Student: The target is a DUF952 domain-containing protein from Bacillota, with this sequence: MILHIVDNEEWLKAKDKGIYAPSSLESDGFIHCSTKEQVIEVANFLFKGHTGLVLLCIDSNKVKAKIIYEDLYETGKLYPHIYGSLHADAVFKVINFELKKDGTFNFPKEIDDIAL

The starting design is a 64-residue minibinder: MLSPEEEEELRRERNRRIIRRYAEKAVDLWLARGGSLDEMIEEYEGSEEPLAKALVEVARERLQ

Co-folded model of the target and the binder:
């Protein structure tokens, strides 16, 4: 399983279309994803204080585009990147992404219930 | 045909552009939340990480 952080309104529009193609596909060539071990660090760096976010739980086996684990940020960590549009049927769970009072994110306990 | 050195330079250029774009997004989102650019700079200015350096660079440019 790999994870993607997105605004709920943006996800709902993509779900209605059956395909998700965020602006990062045009600008960077891929969709930025995370493992469950990485997701909170990414969230606190990029989305600190933001509400209205959801976490997409993606079944890697259902993703049609190529997934590459790479370290583009020289952190020493490999991040999963999807090199193409994401079909909505690859997303098997959507989790509301909860903020703490200090504006940082909690790890969603719902992820612990997933066997993937 | 590109040499190994030329291929590596193209990868570094692409990574620098992606790092810069990611830092710009982080600054845009911070400002959208009403965040202070001075606070952002203070938090990251001592870091050697490429993302943090790009973040500070973008924030300083926006203060000009």
């Amino acid at each position: 399983m790999i994870l993607h952080i997105v605004d709920n309104e943006e996800w709902l529009k993509a779900k209605d279309k059956g395909i998700y193609a965020p602006s990062s596909l045009e600008s960077d060539g891929f969709i930025h994803c995370s493992t469950k071990e990485q997701v909170i660090e990414v969230a606190n760096f990029l989305f600190k204080g933001h509400t209205g976010l959801v976490l997409l739980c993606i079944d890697s086996n259902k993703v049609k585009a190529k997934i590459i684990y790479e370290d583009l940020y020289e952190t020493g960590k490999l991040y999963p990147h999807i090199y193409g549009s994401l079909h909505a049927d690859a997303v098997f769970k959507v989790i509301n992404f909860e903020l703490k009072k200090d504006g940082t994110f909690n790890f969603p306990k719902e992820i612990d219930d997933i066997a993937l | 045909m590109l040499s190994p050195e030329e291929e590596e330079e193209l990868r570094r250029e692409r990574n620098r552009r992606i790092i810069r774009r990611y830092a710009e997004k982080a600054v845009d989102l911070w400002l959208a939340r009403g965040g202070s650019l001075d606070e952002m700079i203070e938090e990251y200015e001592g870091s050697e990480e490429p993302l943090a350096k790009a973040l500070v660079e973008v924030a300083r440019e926006r203060l000009q």

Where do they meet?

Tutor: Binder helix 1 runs from the target's Asp28, Phe30, Leu72 and Tyr73 past its Phe45 and Leu46 to its loop at Phe47 to His50. Binder helices 2 and 3 also touch target Phe45. All structures here are predicted, and every binding outcome is computed from them rather than measured.

Student: Call the best design so far the parent sequence. What do A26L and L55Y do to it?

Tutor: Computed binding goes down. Binder Ala26 in helix 1 and Leu55 in helix 3 both rest against target Phe45. Larger side chains may crowd that ring, but the mutant has no reliable pose to inspect.

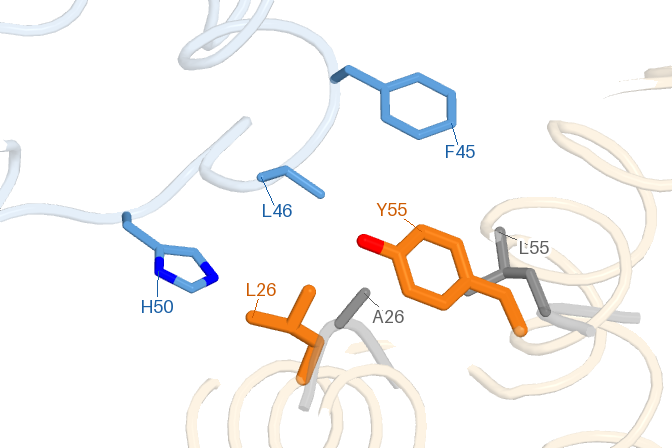
A26L and L55Y beside target Phe45, Leu46 and His50, with old side chains gray, new ones orange and target residues blue. Dashes in these pictures mark polar contacts in a single prediction; the text counts only contacts that most of the models share.

Student: What about Y44H, in helix 2?

Tutor: Computed binding holds level, and the parent stays. Histidine meets target Phe45 as tyrosine does, so either ring seems to serve.

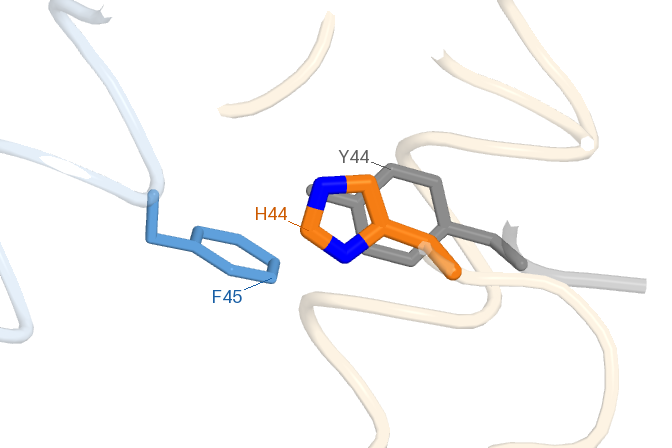
Y44H beside target Phe45.

Student: And R21Y with L51R?

Tutor: The pair is expected to hurt. Binder Arg21 grazes target Ser27 and Asp28, while binder Leu51 lies against target Phe45. Burying a charge there could be costly, though the mutant's placement is uncertain and either mutation could be responsible.

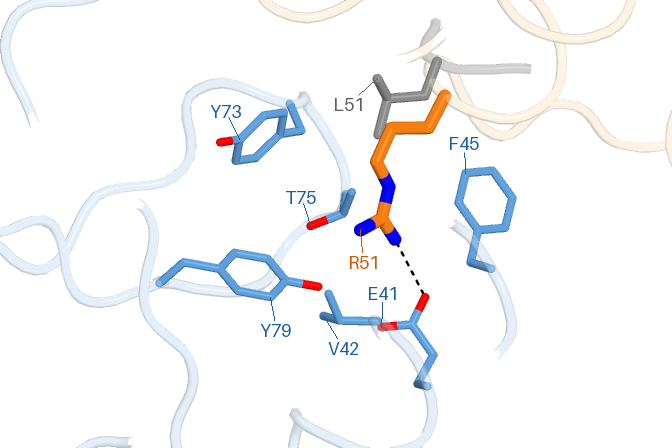
L51R among target Glu41, Phe45, Tyr73 and Thr75.

Student: How does N15W fare, in helix 1?

Tutor: It lowers computed binding. Binder Asn15 touches target Leu72. Tryptophan may be too bulky there, but no dependable model of this complex emerges.

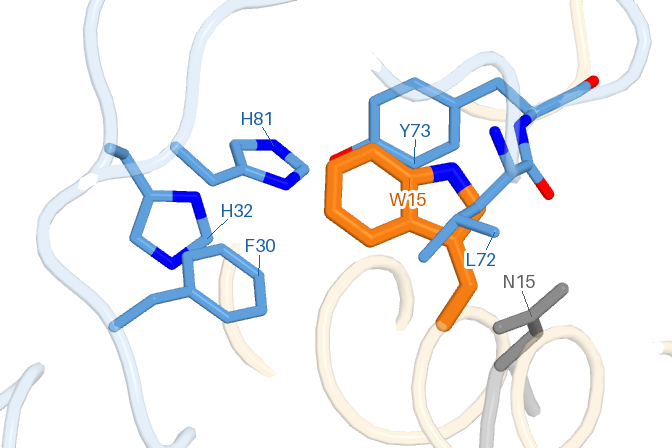
N15W near target Phe30, Leu72 and Tyr73.

Student: What happens with Y22L, further along that helix?

Tutor: Computed binding goes up sharply, and this becomes the parent sequence. Tyrosine contacts target His32, Phe45, Leu46 and Tyr73; leucine keeps only His32. Target Leu46 now meets binder Ala26 instead of Lys25 and Leu29, and binder Glu43 gains a salt bridge to target Lys48, although binder Glu49 approaches the like-charged target Glu41. The smaller, nonpolar side chain perhaps lets the helices settle more comfortably.

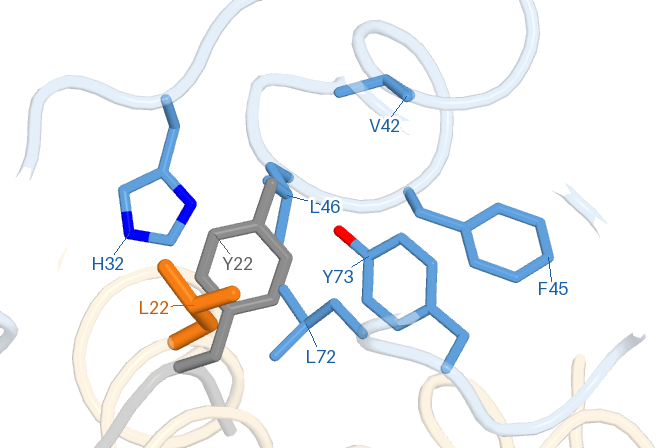
Y22L among target His32, Phe45, Leu46 and Tyr73.

Student: Suppose that parent takes R11H and L55M.

Tutor: They are expected to hurt badly. Binder position 11 has no lasting target contact either way. Methionine presses on target Phe45, which leucine only brushes, and binder Lys25 gains target Phe47. These contacts don't explain the drop.

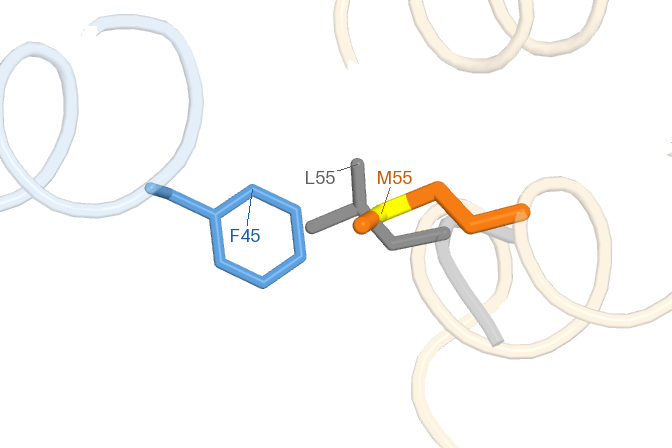
L55M beside target Phe45.

Student: What of I19Y with E43Q?

Tutor: Computed binding falls. Binder Ile19 touches target Leu72 and Tyr73, whereas tyrosine keeps only Tyr73. Glutamine turns the salt bridge with target Lys48 into a hydrogen bond. Either loss might outweigh the new contacts of binder Glu49 and Pro50 with target Phe45 and Thr75, respectively.

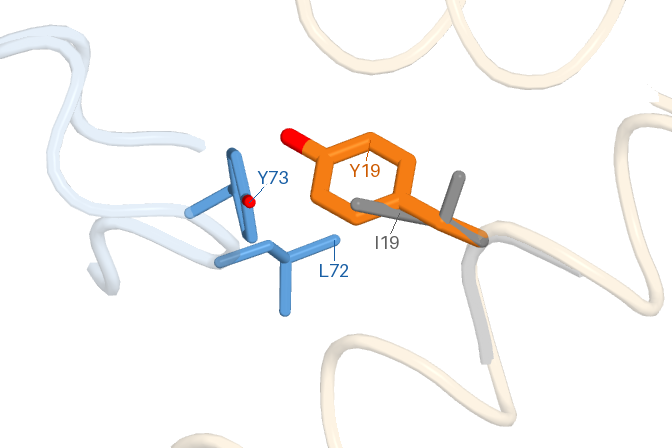
I19Y beside target Leu72 and Tyr73.

Student: And R11N with I19V?

Tutor: This mutant is also expected to hurt. Binder position 11 stays unengaged, while the shorter valine keeps target Tyr73 but loses Leu72, and binder Ala52 leaves target Phe45. Lost nonpolar contact is a plausible cause, even though binder Arg21 and Lys25 pick up partners.

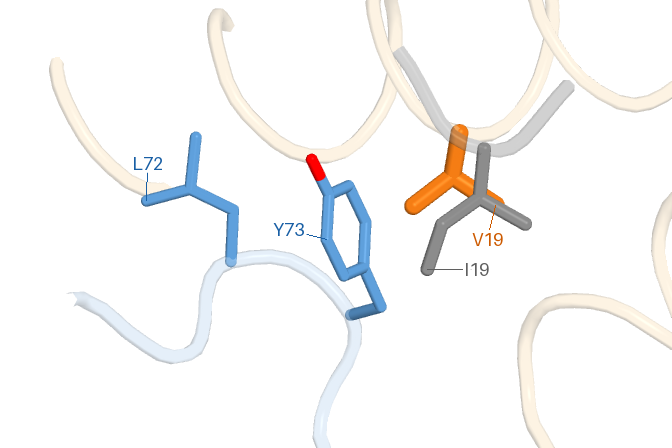
I19V beside target Leu72 and Tyr73.

Student: What does L22M do?

Tutor: Computed binding barely moves, so leucine stays. Methionine keeps target His32 and adds Leu46. This spot seems to suit either nonaromatic, hydrophobic side chain better than tyrosine.

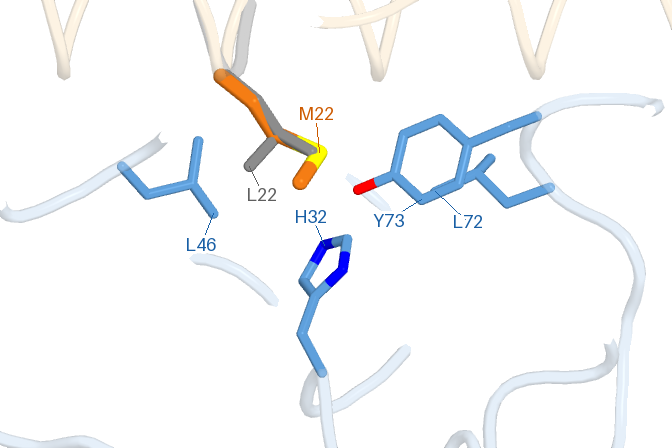
L22M near target His32, Leu46 and Tyr73.

Student: How about L51P, near the start of helix 3?

Tutor: It is expected to help, and it is carried forward. Leucine touches target Phe45, Leu46 and Tyr73; proline touches target Phe45 and Thr75. Binder Leu22 now reaches target Leu46, binder Lys25 meets target Phe47, and binder Arg14 hydrogen-bonds to the backbone of target Asp28. Proline often fits a helix's first turn, and its compact ring may improve the seating.

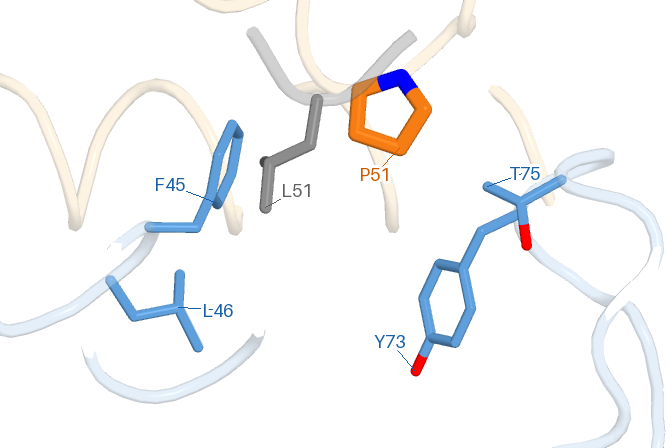
L51P among target Phe45, Leu46, Tyr73 and Thr75.

Student: What follows from W30Y and R33A, late in helix 1?

Tutor: Computed binding goes up, and both join the parent sequence. Tyrosine lies against target Lys48 as tryptophan does. Alanine still touches target Gly49 but gives up arginine's hydrogen bond to its backbone. Less bulk may suit this target loop, though neither mutation can be credited alone.

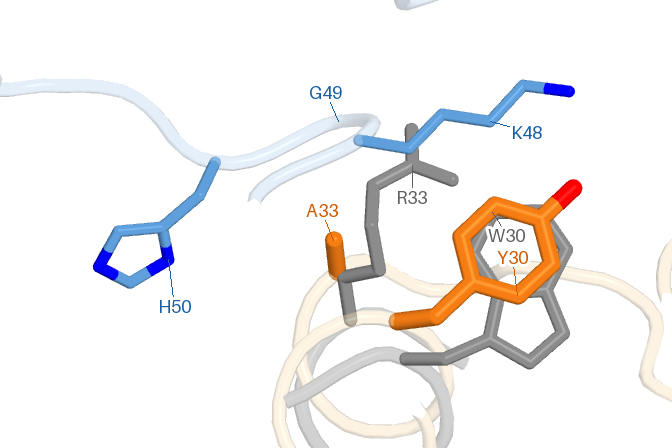
W30Y and R33A beside target Lys48, Gly49 and His50.

Student: And I19V paired with E49P?

Tutor: Together they are expected to hurt. Valine keeps isoleucine's contact with target Tyr73. In the binder's loop, proline removes the like charge near target Glu41 but only skims target Thr75, which glutamate rests against. That loosened contact, a stiffer loop or the smaller valine could be responsible.

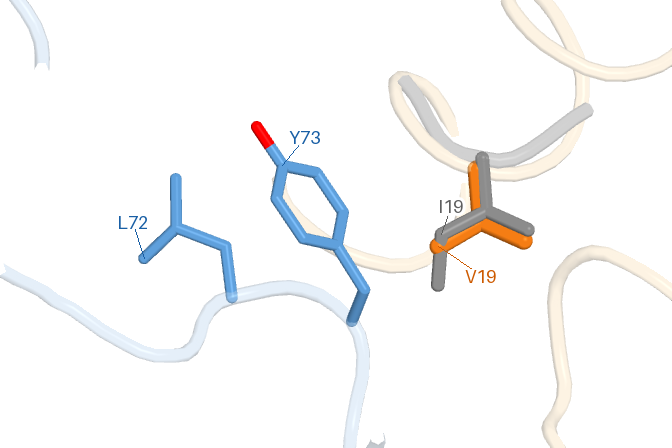
I19V near target Leu72 and Tyr73.

Student: What does P51T change?

Tutor: Computed binding goes down. In this parent, binder Pro51 touches target Phe45, Tyr73 and Thr75. Threonine keeps the two rings, but both it and binder Glu49 lose target Thr75, suggesting that proline holds this corner in place.

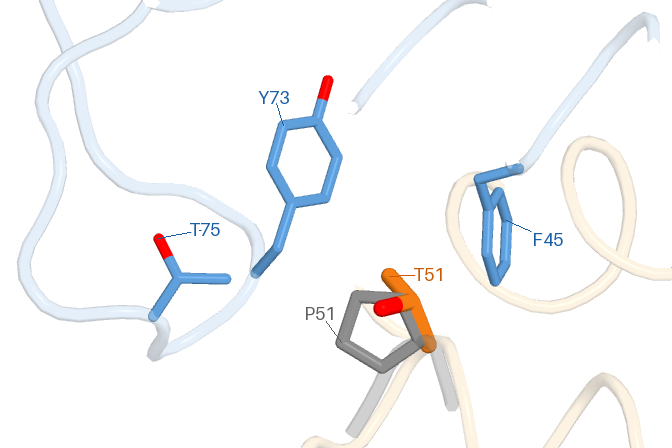
P51T beside target Phe45, Tyr73 and Thr75.

Student: What about D28S, in the binder's helix 1?

Tutor: No real change is expected, and the parent stays. Neither side chain makes steady contact with the target.

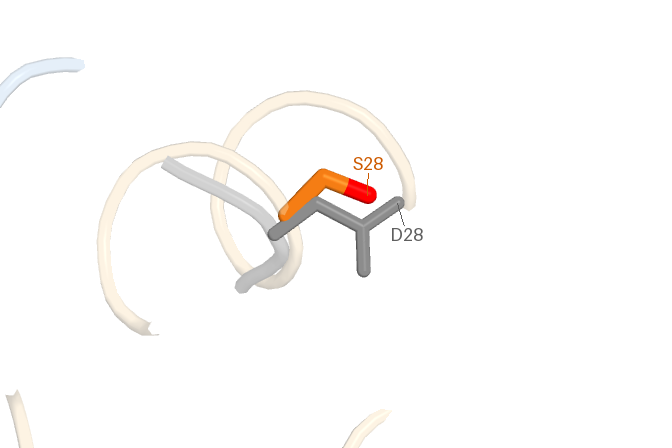
D28S, with no target residue close enough to draw.

Student: And N15V?

Tutor: Computed binding is about the same, so asparagine remains. Both touch target Leu72. Given the tryptophan result, size seems to matter more here than polarity.

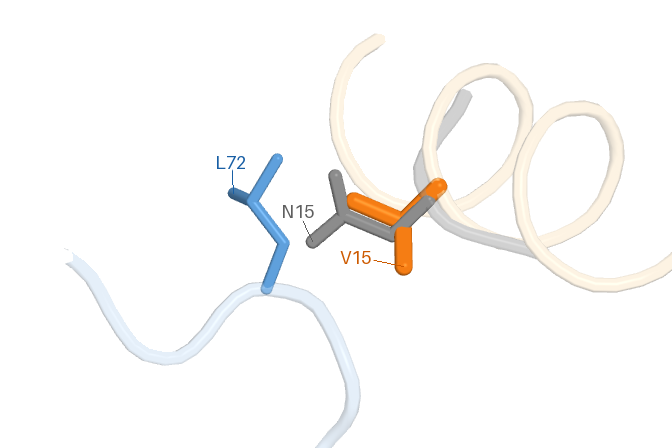
N15V beside target Leu72.

Student: How do E49S and P51A fare together?

Tutor: They bring computed binding down. Serine loses touch with the target, and alanine keeps only target Phe45. Contact with target Tyr73 and Thr75 disappears here, which may cost more than removing the charge repulsion saves.

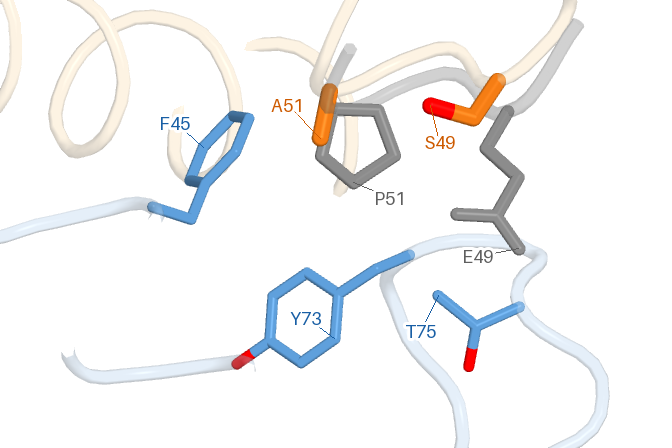
E49S and P51A near target Phe45, Tyr73 and Thr75.

Student: What is the effect of R14A?

Tutor: It leaves computed binding essentially unchanged and is not kept. Alanine loses the hydrogen bond to the backbone of target Asp28, so that bond appears dispensable.

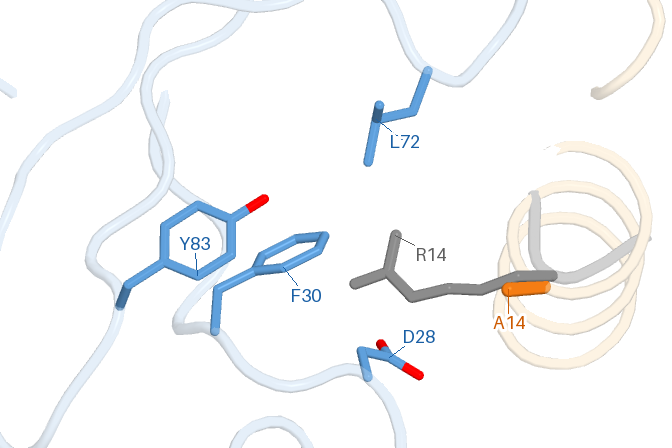
R14A near target Asp28, Phe30, Leu72 and Tyr83.

Student: And R21P?

Tutor: That is expected to hurt. Binder Arg21 hydrogen-bonds to target Ser27 and forms a salt bridge with target Asp28; proline does neither. Mid-helix proline may also distort the backbone, which would fit binder Ile18 shifting from target Asp28 and Phe30 to Tyr73.

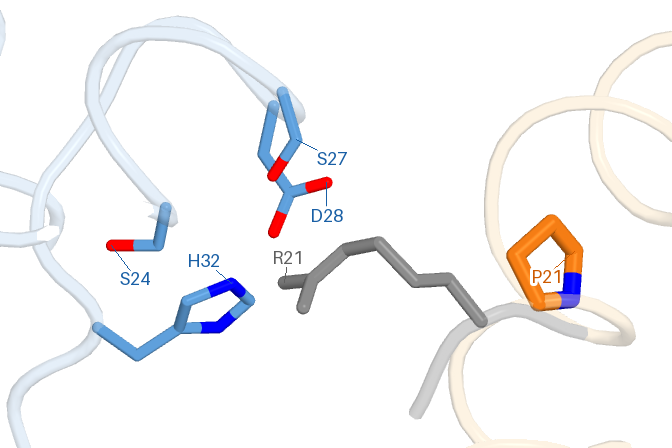
R21P near target Ser24, Ser27, Asp28 and His32.

Student: What happens with N15D and K25L?

Tutor: Computed binding goes down steeply. In the parent, binder Asn15 meets target Leu72 and binder Lys25 meets target Phe47; the mutant cannot be placed with confidence. A charge beside that leucine may be unfavorable, and both mutations make the binder more negative near target Asp28, but their effects cannot be separated.

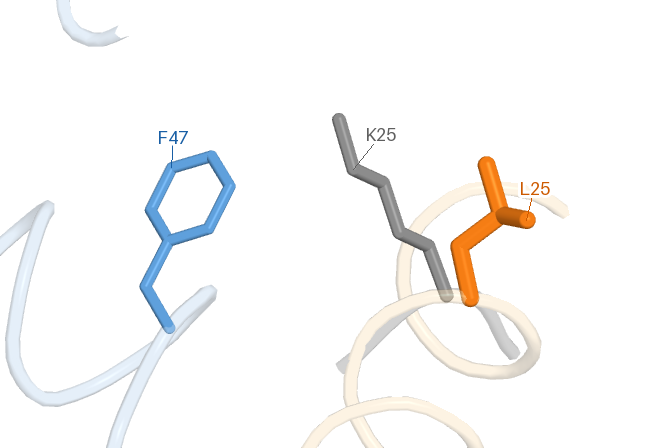
K25L beside target Phe47, with the mutant laid onto the parent's pose.

Student: Which design comes out best overall?

Tutor: The one carrying Y22L, W30Y, R33A and L51P: MLSPEEEEELRRERNRRIIRRLAEKAVDLYLAAGGSLDEMIEEYEGSEEPPAKALVEVARERLQ

Its predicted binding is far better than the starting design's, and its interface is modelled with confidence.

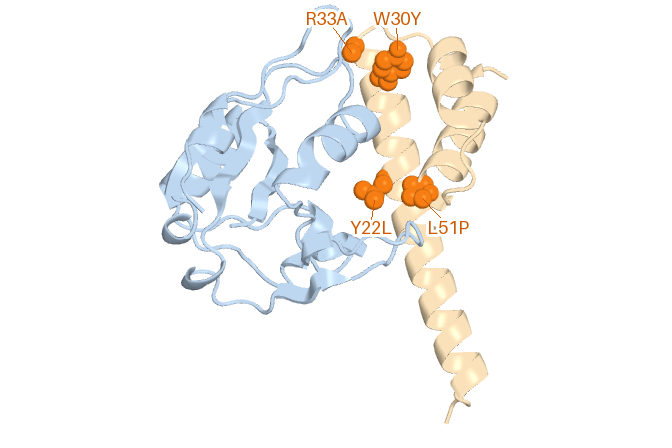
The final complex, with the target pale blue, the binder pale orange and side chains that differ from the start as orange spheres.

Student: So what does this target want from a binder?

Tutor: The predictions favor compact, nonpolar side chains against target His32, Phe45, Leu46 and Tyr73: leucine or methionine at binder position 22, and proline at 51, which also reaches target Thr75. Binder Ile18, Ile19, Ala26, Leu55 and a ring at 44 complete the hydrophobic face, while binder Tyr30 and Ala33 are favored as a pair beside target Lys48 and Gly49. At the edges, the models support salt bridges from binder Arg21 to target Asp28 and, less certainly, from binder Glu43 to target Lys48.

On the binder, they disfavor large aromatics at 15 and 22, proline at 21 and threonine at 51. Changes at 19, 49 and 55, and N15D with K25L, also look risky, though that evidence comes only from double mutants. Extra contacts alone do not promise better computed binding, since the largest gain comes from making a side chain smaller.